The starting design is an antibody Fv, made of heavy (HC) and light (LC) variable domains, directed at the protein HipA. All structures and outcomes described here are computational predictions, and the effects on binding have not been measured experimentally.

Target sequence: MNMPNELNTRSERVVEEIRAEMARQQITVDALSEQSGIPISTLRRSVKGHRPFTINELFVITRLLDTTVVKIIQRTEDRLAA

Starting design: VH: QVQLVQSGAEVKKPGESVKVSCKASGYTFTTYLIHWVRQAPGQGLEWMGWINPSDGETQYNEKFKGRVTITADKSTSTAYMELSSLRSEDTAVYYCARSNKGLAYWGQGTTVTVSS VL: DIQMTQSPSSLSASVGDRVTITCKASQNIDKYLAWYQQKPGKAPKLLISSASRLQSGVPSRFSGSGSGTDFTLTISSLQPEDFATYFCQQGYSDQTTFGQGTKVEIK

Here is the predicted structure of the unmutated complex.
Amino acid sequence: MNMPNELNTRSERVVEEIRAEMARQQITVDALSEQSGIPISTLRRSVKGHRPFTINELFVITRLLDTTVVKIIQRTEDRLAA
Amino acid sequence: QVQLVQSGAEVKKPGESVKVSCKASGYTFTTYLIHWVRQAPGQGLEWMGWINPSDGETQYNEKFKGRVTITADKSTSTAYMELSSLRSEDTAVYYCARSNKGLAYWGQGTTVTVSS
Amino acid sequence: DIQMTQSPSSLSASVGDRVTITCKASQNIDKYLAWYQQKPGKAPKLLISSASRLQSGVPSRFSGSGSGTDFTLTISSLQPEDFATYFCQQGYSDQTTFGQGTKVEIK
Repeated sequence: MNMPNELNTRSERVVEEIRAEMARQQITVDALSEQSGIPISTLRRSVKGHRPFTINELFVITRLLDTTVVKIIQRTEDRLAA
Repeated sequence: QVQLVQSGAEVKKPGESVKVSCKASGYTFTTYLIHWVRQAPGQGLEWMGWINPSDGETQYNEKFKGRVTITADKSTSTAYMELSSLRSEDTAVYYCARSNKGLAYWGQGTTVTVSS
Repeated sequence: DIQMTQSPSSLSASVGDRVTITCKASQNIDKYLAWYQQKPGKAPKLLISSASRLQSGVPSRFSGSGSGTDFTLTISSLQPEDFATYFCQQGYSDQTTFGQGTKVEIK
């Protein structure tokens, strides 16, 4: 039986929260790339969970999604506690 | 400067199909979703679906799934909505709209009249 | 589907009145609600997104509040150009829905 790595699970959850926020804000990965200046191929990999977001990228992305890194992390922690 | 220009009014008979176009200009067409929203005479707004022109991904209102097809042509920066098996209750103004945190840009609307 | 119910369906008001329109969601939609204004023969105009974020170019007499299931659009001092129909829209689910509309008429 494989136990999930706690750090990988938290990282995957952060990505899930970002994708959920993108869907609710109706913002495409293309629009986020254009507005953030993060190259499209880089951002696609991060949004798919194939590359971790850097902390600087999270600050930029969450601002563009009208939220904060703190709120995204809080939602991740709340889901894990439930 | 962002503009969505729709095709002209259509008169159709029950059972036919209609295809409305929405030509986008003033921005990179593939960057933003295009939604379709209709409004029957004297009625409210009804969302029909959206397309991501970048990859062709769509989401449809389940009410219309099976009758509505939304497509996009990157080479002409044009989105299309096709509604099949038309009935009189499909008489409405059909709008395209571009989303980014709400539907801030709308086409002028296309009136589709379905009558015997 | 998430049903959006607006109240009232219509109202009559005078220039200068404070007008309040409510929108109730059938389930929690957090802050993911938009408000639109529509005049006859015209496409809707986005006024507010994310429950309270005023769109550029929209007069400050318009404000939005609420979260969860209960939302309010307020016009602090009604102007002649504000006589229109107003719609809310939830963006929480992938099946986005509009409220039925509220018509604001001159008294």

Numbering runs sequentially along each chain rather than following an antibody scheme. The Fv sits over a polar surface of the target, where the Q26–T28 loop runs between helices and another loop presents D66.

In CDR-H1, HC T31 hydrogen-bonds through its backbone to target T28 and lies against target D30 and A31. HC Y32 rests on target A31 and hydrogen-bonds to target E34, HC L33 covers target T28, and HC H35 hydrogen-bonds to target Q26. From CDR-H3, HC K101 pairs backbones with target Q25, leans on target I27, and reaches the backbone of target L64 and the carboxylate of target D66.

LC R53 also forms a salt bridge with target D66, whose backbone is hydrogen-bonded to LC K31. LC D30 pairs with target R75, LC Y32 lies across target E21 and R24 with a hydrogen bond to the glutamate, and LC Y92 rests against target R24.

## Variant 1: HC S99F and LC Y92R

With HC S99F and LC Y92R, the design ranks worse than the start. The serine in CDR-H3 only grazes target Q26, whereas phenylalanine presses against target Q25 and Q26. In CDR-L3, tyrosine packing on target R24 gives way to a positive charge close to it. HC K101 also loses its contacts with target Q25 and I27, and LC K31 its bond to target D66. Crowding and repulsion are both plausible causes, and the pair cannot separate them.

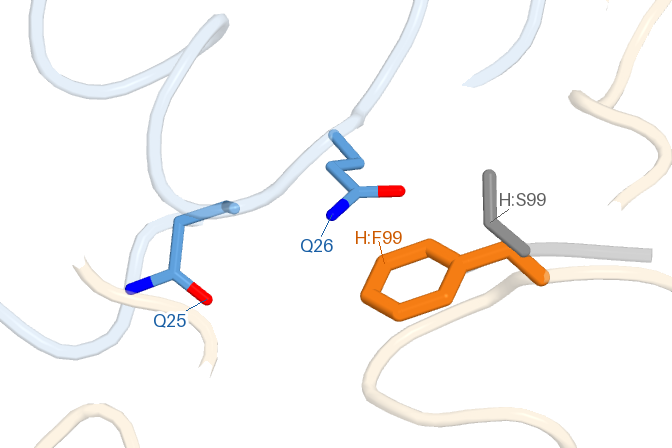
HC S99F beside target Q25 and Q26, with the old side chain gray, the new one orange and target residues blue. Each close-up shows one of several predicted models, with close polar atoms joined by dashes; the discussion ignores those that don't recur across predictions.

## Variant 2: HC Y32D and HC N52E

The calculation strongly disfavors HC Y32D combined with HC N52E, and finds no reliable binding pose. Aspartate removes the ring that covers target A31 and puts an acid where tyrosine hydrogen-bonds to target E34, a likely mismatch. HC N52 in CDR-H2 has only a glancing contact with target T28, but its replacement may contribute too.

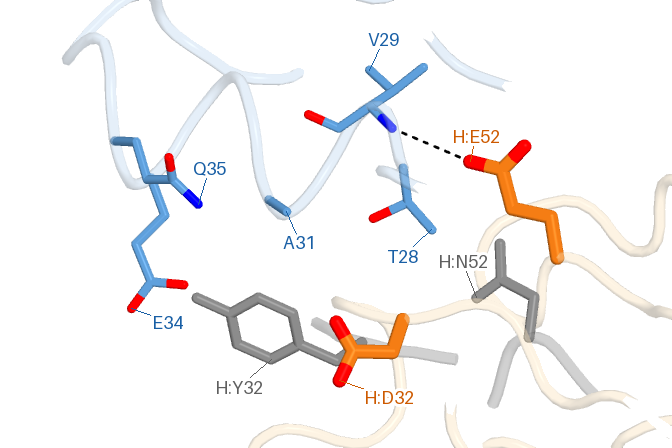
HC Y32D and HC N52E with target T28, V29, A31, E34 and Q35.

## Variant 3: HC S54L

HC S54L alone produces a large predicted loss. The serine lies at the edge of the interface, just brushing target D30 and R44, and the leucine variant cannot be placed with confidence. A larger, nonpolar side chain may be ill suited to these charged neighbors, although such faint contacts do not explain the size of the effect.

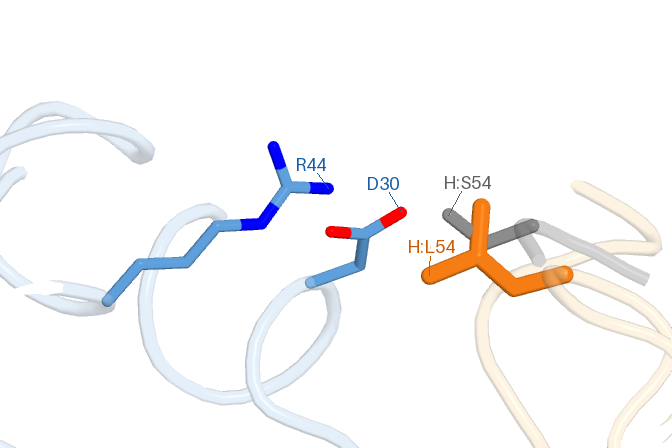
HC S54L near target D30 and R44.

## Variant 4: LC Y32R

The LC Y32R variant is expected to be a much weaker binder than the start, and its pose is unresolved. Tyrosine offers a flat surface to target E21 and R24 and a hydroxyl to the glutamate. Arginine could in principle pair with that acid, but it gives up the ring and brings positive charge toward target R24 and R75. This mixed patch seems better served by a neutral aromatic residue.

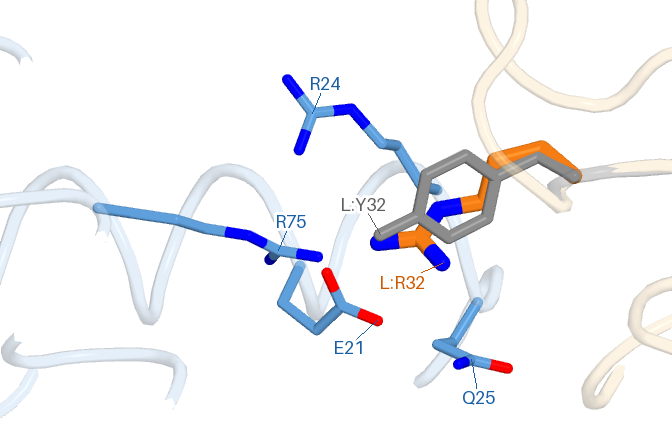
LC Y32R laid onto the earlier design's pose, with target E21, R24, Q25 and R75.

## Variant 5: HC T30K and LC Y92D

Together, HC T30K and LC Y92D outperform the start in silico, and both are carried forward in the new running best. The threonine hardly reaches target D30, while the longer lysine forms a salt bridge with it, despite coming near target R44. The aspartate trades tyrosine packing for a salt bridge with target R24. Elsewhere, HC N100 gains a hydrogen bond to target Q35. Each new side chain meets an opposite charge, but that does not establish that either salt bridge is responsible for the gain.

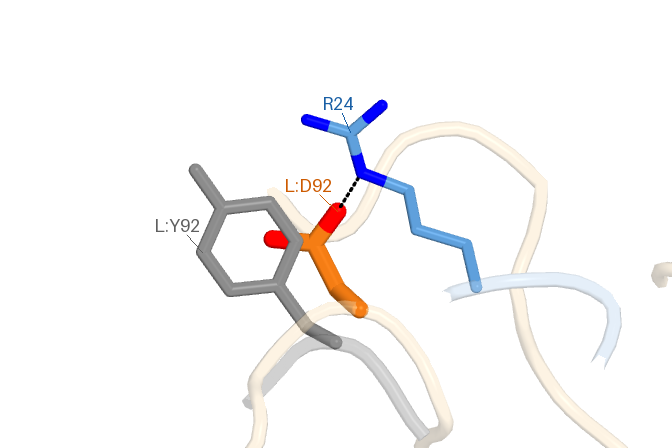
LC Y92D next to target R24.

## Variant 6: HC N52S and LC G91D

Adding HC N52S and LC G91D to the running best makes it rank far worse, with no trustworthy pose. The original residues make only marginal contact, HC N52 with target T28 and LC G91 with target R24. An acid near that arginine looks reasonable, but it would also sit directly beside LC D92 and may be hard to accommodate. Shortening the asparagine could instead disturb CDR-H2. The contacts leave the cause open.

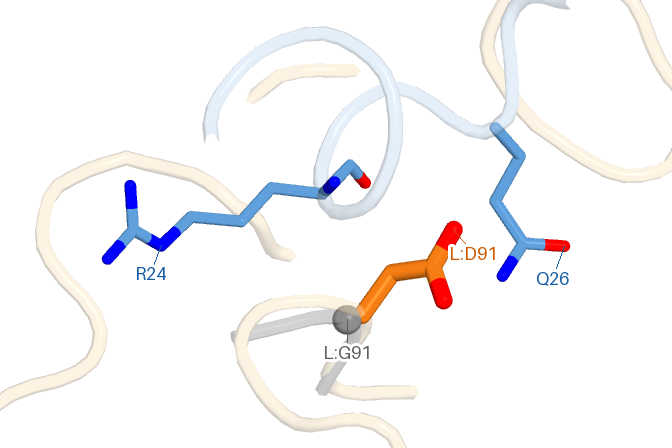
LC G91D laid onto the earlier design's pose, with target R24 and Q26.

## Variant 7: HC N100I and LC D30W

HC N100I with LC D30W gives a predicted loss against the running best. Isoleucine packs against target I27 but cannot keep the asparagine's hydrogen bond to target Q35. Tryptophan abandons the salt bridge with target R75 and finds no stable contact in return. Although HC S99 settles against target Q26, the added packing apparently fails to repay the polar interactions given up on the two chains.

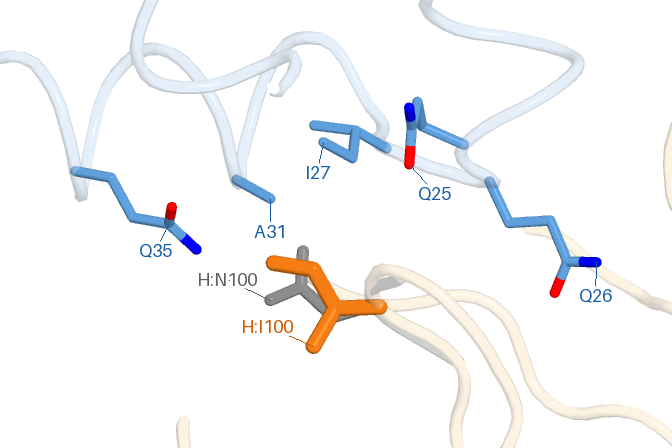
HC N100I among target Q25, Q26, I27, A31 and Q35.

## Variant 8: HC N52G and LC S50D

The variant carrying HC N52G and LC S50D underperforms badly in silico, and the model cannot settle on a pose. LC S50 lies at the fringe of target Q25 and D66, so aspartate there would probably face a like charge. Glycine removes the side chain that skims target T28 and may loosen CDR-H2. Glutamate, serine and glycine at HC 52 each accompany a large loss, but always with a second replacement, so the asparagine's own importance is unproven.

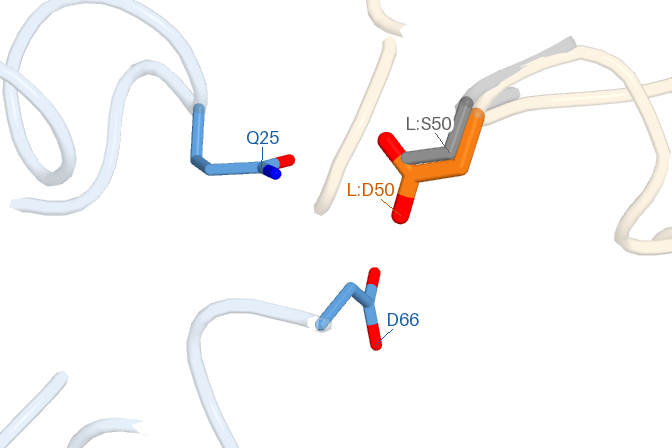
LC S50D laid onto the earlier design's pose, with target Q25 and D66.

## Variant 9: HC T31N and LC S49A

The calculation favors HC T31N plus LC S49A, and the pair joins the running best. Asparagine retains the backbone bond to target T28 and the packing on target D30, and exchanges packing on target A31 for a hydrogen bond to target E34. Its amide is a natural donor for a carboxylate. HC Y32 now also lies against target E34 and bonds to target Q35, while HC K101 gains packing on target Q25. Neither serine nor alanine at framework position LC 49 makes steady target contact. The visible changes thus center on CDR-H1, though an indirect framework effect remains possible.

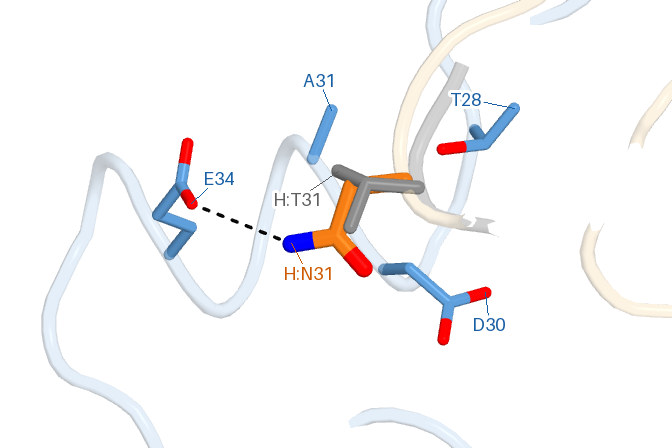
HC T31N with target T28, D30, A31 and E34.

## Variant 10: HC G102R

HC G102R ranks worse than the running best. The glycine scarcely meets target Q25, and arginine adds a hydrogen bond to the backbone of target R24. However, HC K101 loses its packing on target Q25, and LC Y32 loses a hydrogen bond it has by now formed with target R75. The long side chain seems to win its contact by unsettling its neighbors.

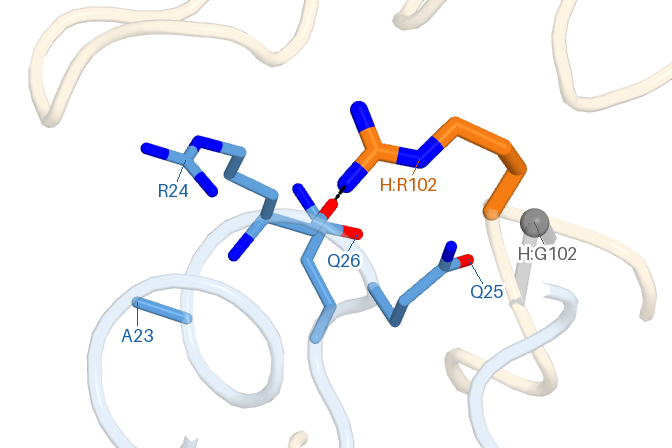
HC G102R with target A23, R24, Q25 and Q26.

## Variant 11: LC G91T

The LC G91T variant is expected to be a stronger binder and becomes the running best. Where glycine is barely within reach of target R24, threonine hydrogen-bonds to that residue's backbone and packs against target Q26. HC H35 gives up its hydrogen bond to the glutamine, yet the balance is favorable. As the only replacement, threonine earns the credit, probably because it is compact and uncharged, offering both a hydroxyl and a methyl group in a small space.

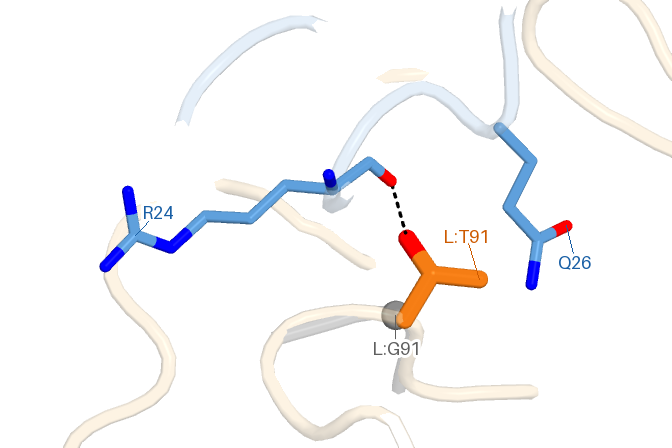
LC G91T beside target R24 and Q26.

## Variant 12: HC Y32R

Introducing HC Y32R leads to a predicted loss. Arginine stays against target A31 and forms a salt bridge with target E34, but lacks the tyrosine's packing on that glutamate and its bond to target Q35. Other contacts present in the running best also disappear: HC T28 with target E34, the backbone bond from HC N31 to target A31, and HC K101 against target L64. The ring probably helps seat CDR-H1 in a way that charge pairing cannot.

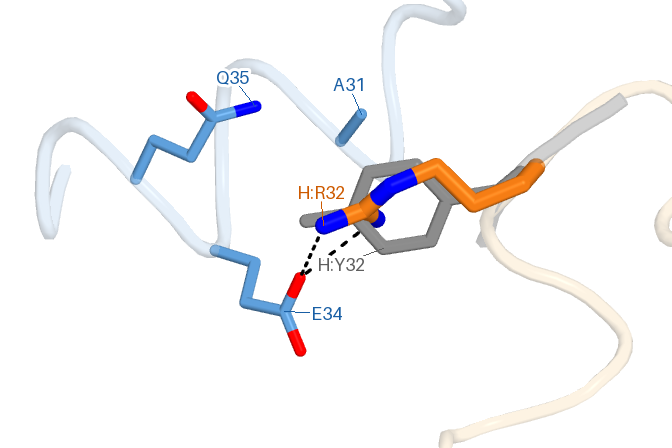
HC Y32R with target A31, E34 and Q35.

## Variant 13: HC Y32K and LC T91Q

HC Y32K paired with LC T91Q ranks far below the running best. Lysine loses the tyrosine's hold on target E34 and only skims target T28, A31 and Q35. Glutamine hydrogen-bonds to target Q26, as HC H35 does once more, but forfeits the threonine's packing and its bond to the target R24 backbone. The bonds from HC T28 to target E34, HC N31 to target A31 and HC N100 to target Q35 vanish as well. Either replacement could be costly, and the result is consistent with a preference for tyrosine at HC 32.

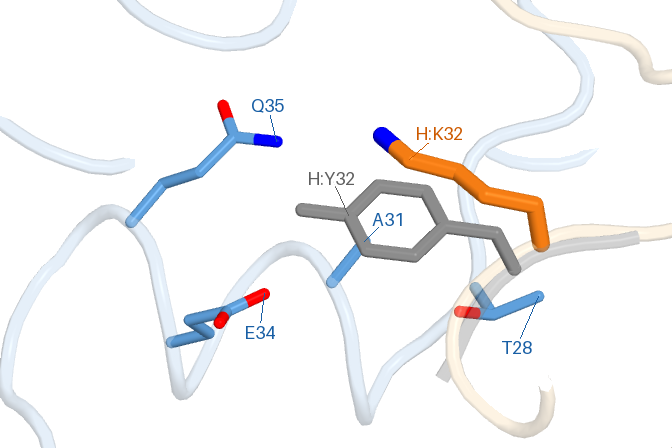
HC Y32K with target T28, A31, E34 and Q35.

## Variant 14: LC D92Q

LC D92Q leaves the ranking essentially unchanged, and the running best keeps its aspartate. The salt bridge with target R24 dwindles to a faint touch, so that charge pair appears to be worth little here, perhaps because water competes for it. This also cautions against attributing the gain in variant 5 to that bridge.

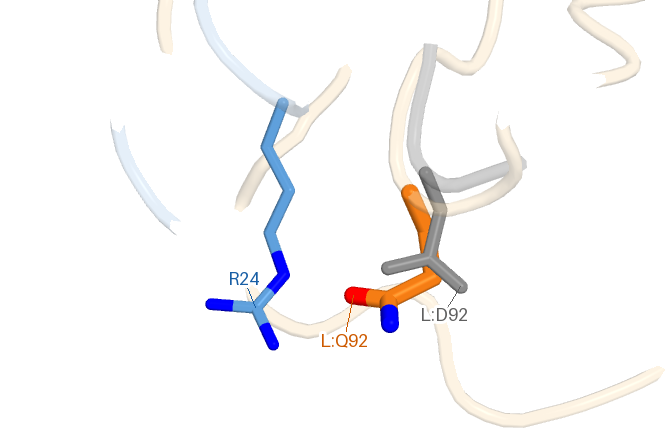
LC D92Q next to target R24.

## Variant 15: HC N31V and HC S54Y

With HC N31V and HC S54Y, the design is expected to be a weaker binder than the running best. Valine keeps the backbone bond to target T28 and packs on target D30 and A31, but the hydrogen bonds to target E34 and the target A31 backbone are gone. Tyrosine spreads over target D30 and R44, where serine hardly touches. Meanwhile HC K30 loses its salt bridge, and target E34 loses its bond to HC T28 and its packing with HC Y32. Extra surface seems a poor exchange for this polar network, though the replacements cannot be judged separately.

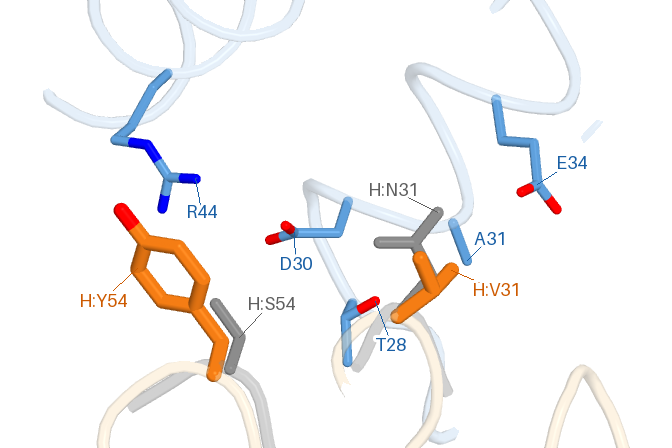
HC N31V and HC S54Y with target T28, D30, A31, E34 and R44.

## Variant 16: HC T28P and HC L33Y

The combination of HC T28P and HC L33Y is heavily disfavored by the calculation. Proline has no donor to continue the threonine's hydrogen bond to target E34, and it restricts the backbone. Tyrosine covers target Q26 and T28, as leucine already does. HC H35 and HC S99 gain contacts with target Q26, but HC Y32 comes away from target E34 and HC N31 loses its backbone bond to target A31. Either the proline or the bulkier ring could be shifting CDR-H1.

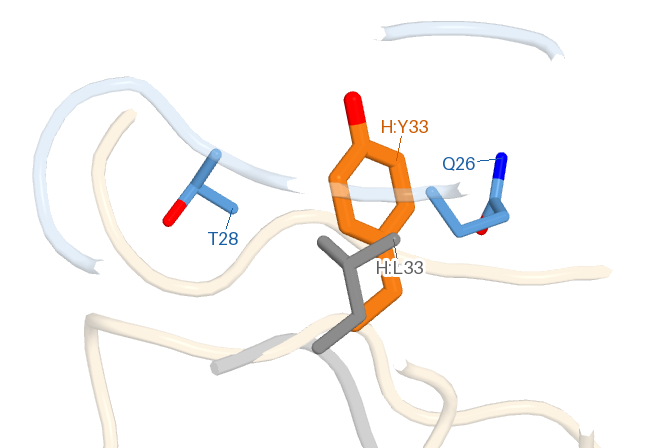
HC L33Y with target Q26 and T28.

## The resulting design

The overall best is variant 11, which carries HC T30K, HC T31N, LC S49A, LC G91T and LC Y92D. It ranks far better than the start, and its interface is modeled with confidence.

Final design: VH: QVQLVQSGAEVKKPGESVKVSCKASGYTFKNYLIHWVRQAPGQGLEWMGWINPSDGETQYNEKFKGRVTITADKSTSTAYMELSSLRSEDTAVYYCARSNKGLAYWGQGTTVTVSS VL: DIQMTQSPSSLSASVGDRVTITCKASQNIDKYLAWYQQKPGKAPKLLIASASRLQSGVPSRFSGSGSGTDFTLTISSLQPEDFATYFCQQTDSDQTTFGQGTKVEIK

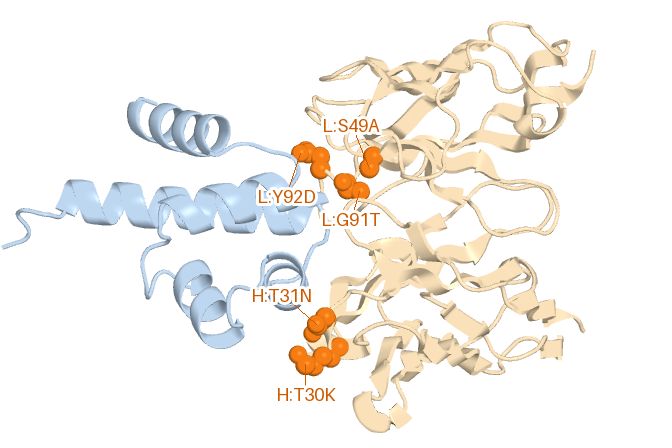
The whole final complex, with the target pale blue, the binder pale orange and side chains that differ from the start as orange spheres.

## What this target wants

The predictions favor a close, largely polar fit in CDR-H1. Target E34 is best served by neutral donors at HC T28, N31 and Y32, with the tyrosine ring also covering target A31. HC K30 pairs with target D30, HC L33 covers the target's Q26–T28 loop, and HC N100 bonds to target Q35.

Around target D66, the model places positive side chains at HC K101 and LC R53 and polar contacts from LC K31 and S50, although the basic residues are never varied. The patch of target E21, R24 and R75 is predicted to suit tyrosine at LC 32, an acid at LC 30 and a compact threonine at LC 91. LC 92 accepts aspartate or glutamine about equally.

The calculations argue against charged replacements for HC Y32 or LC Y32, and against the bulky residues tried at HC S54 and HC G102. Evidence from paired replacements also cautions against changing HC N52, enlarging HC S99 or L33, putting proline at HC 28, adding an acid at LC 50 or 91, or placing a positive charge at LC 92. Overall, the predictions favor modest additions that preserve the surrounding contacts over new contacts made at their expense.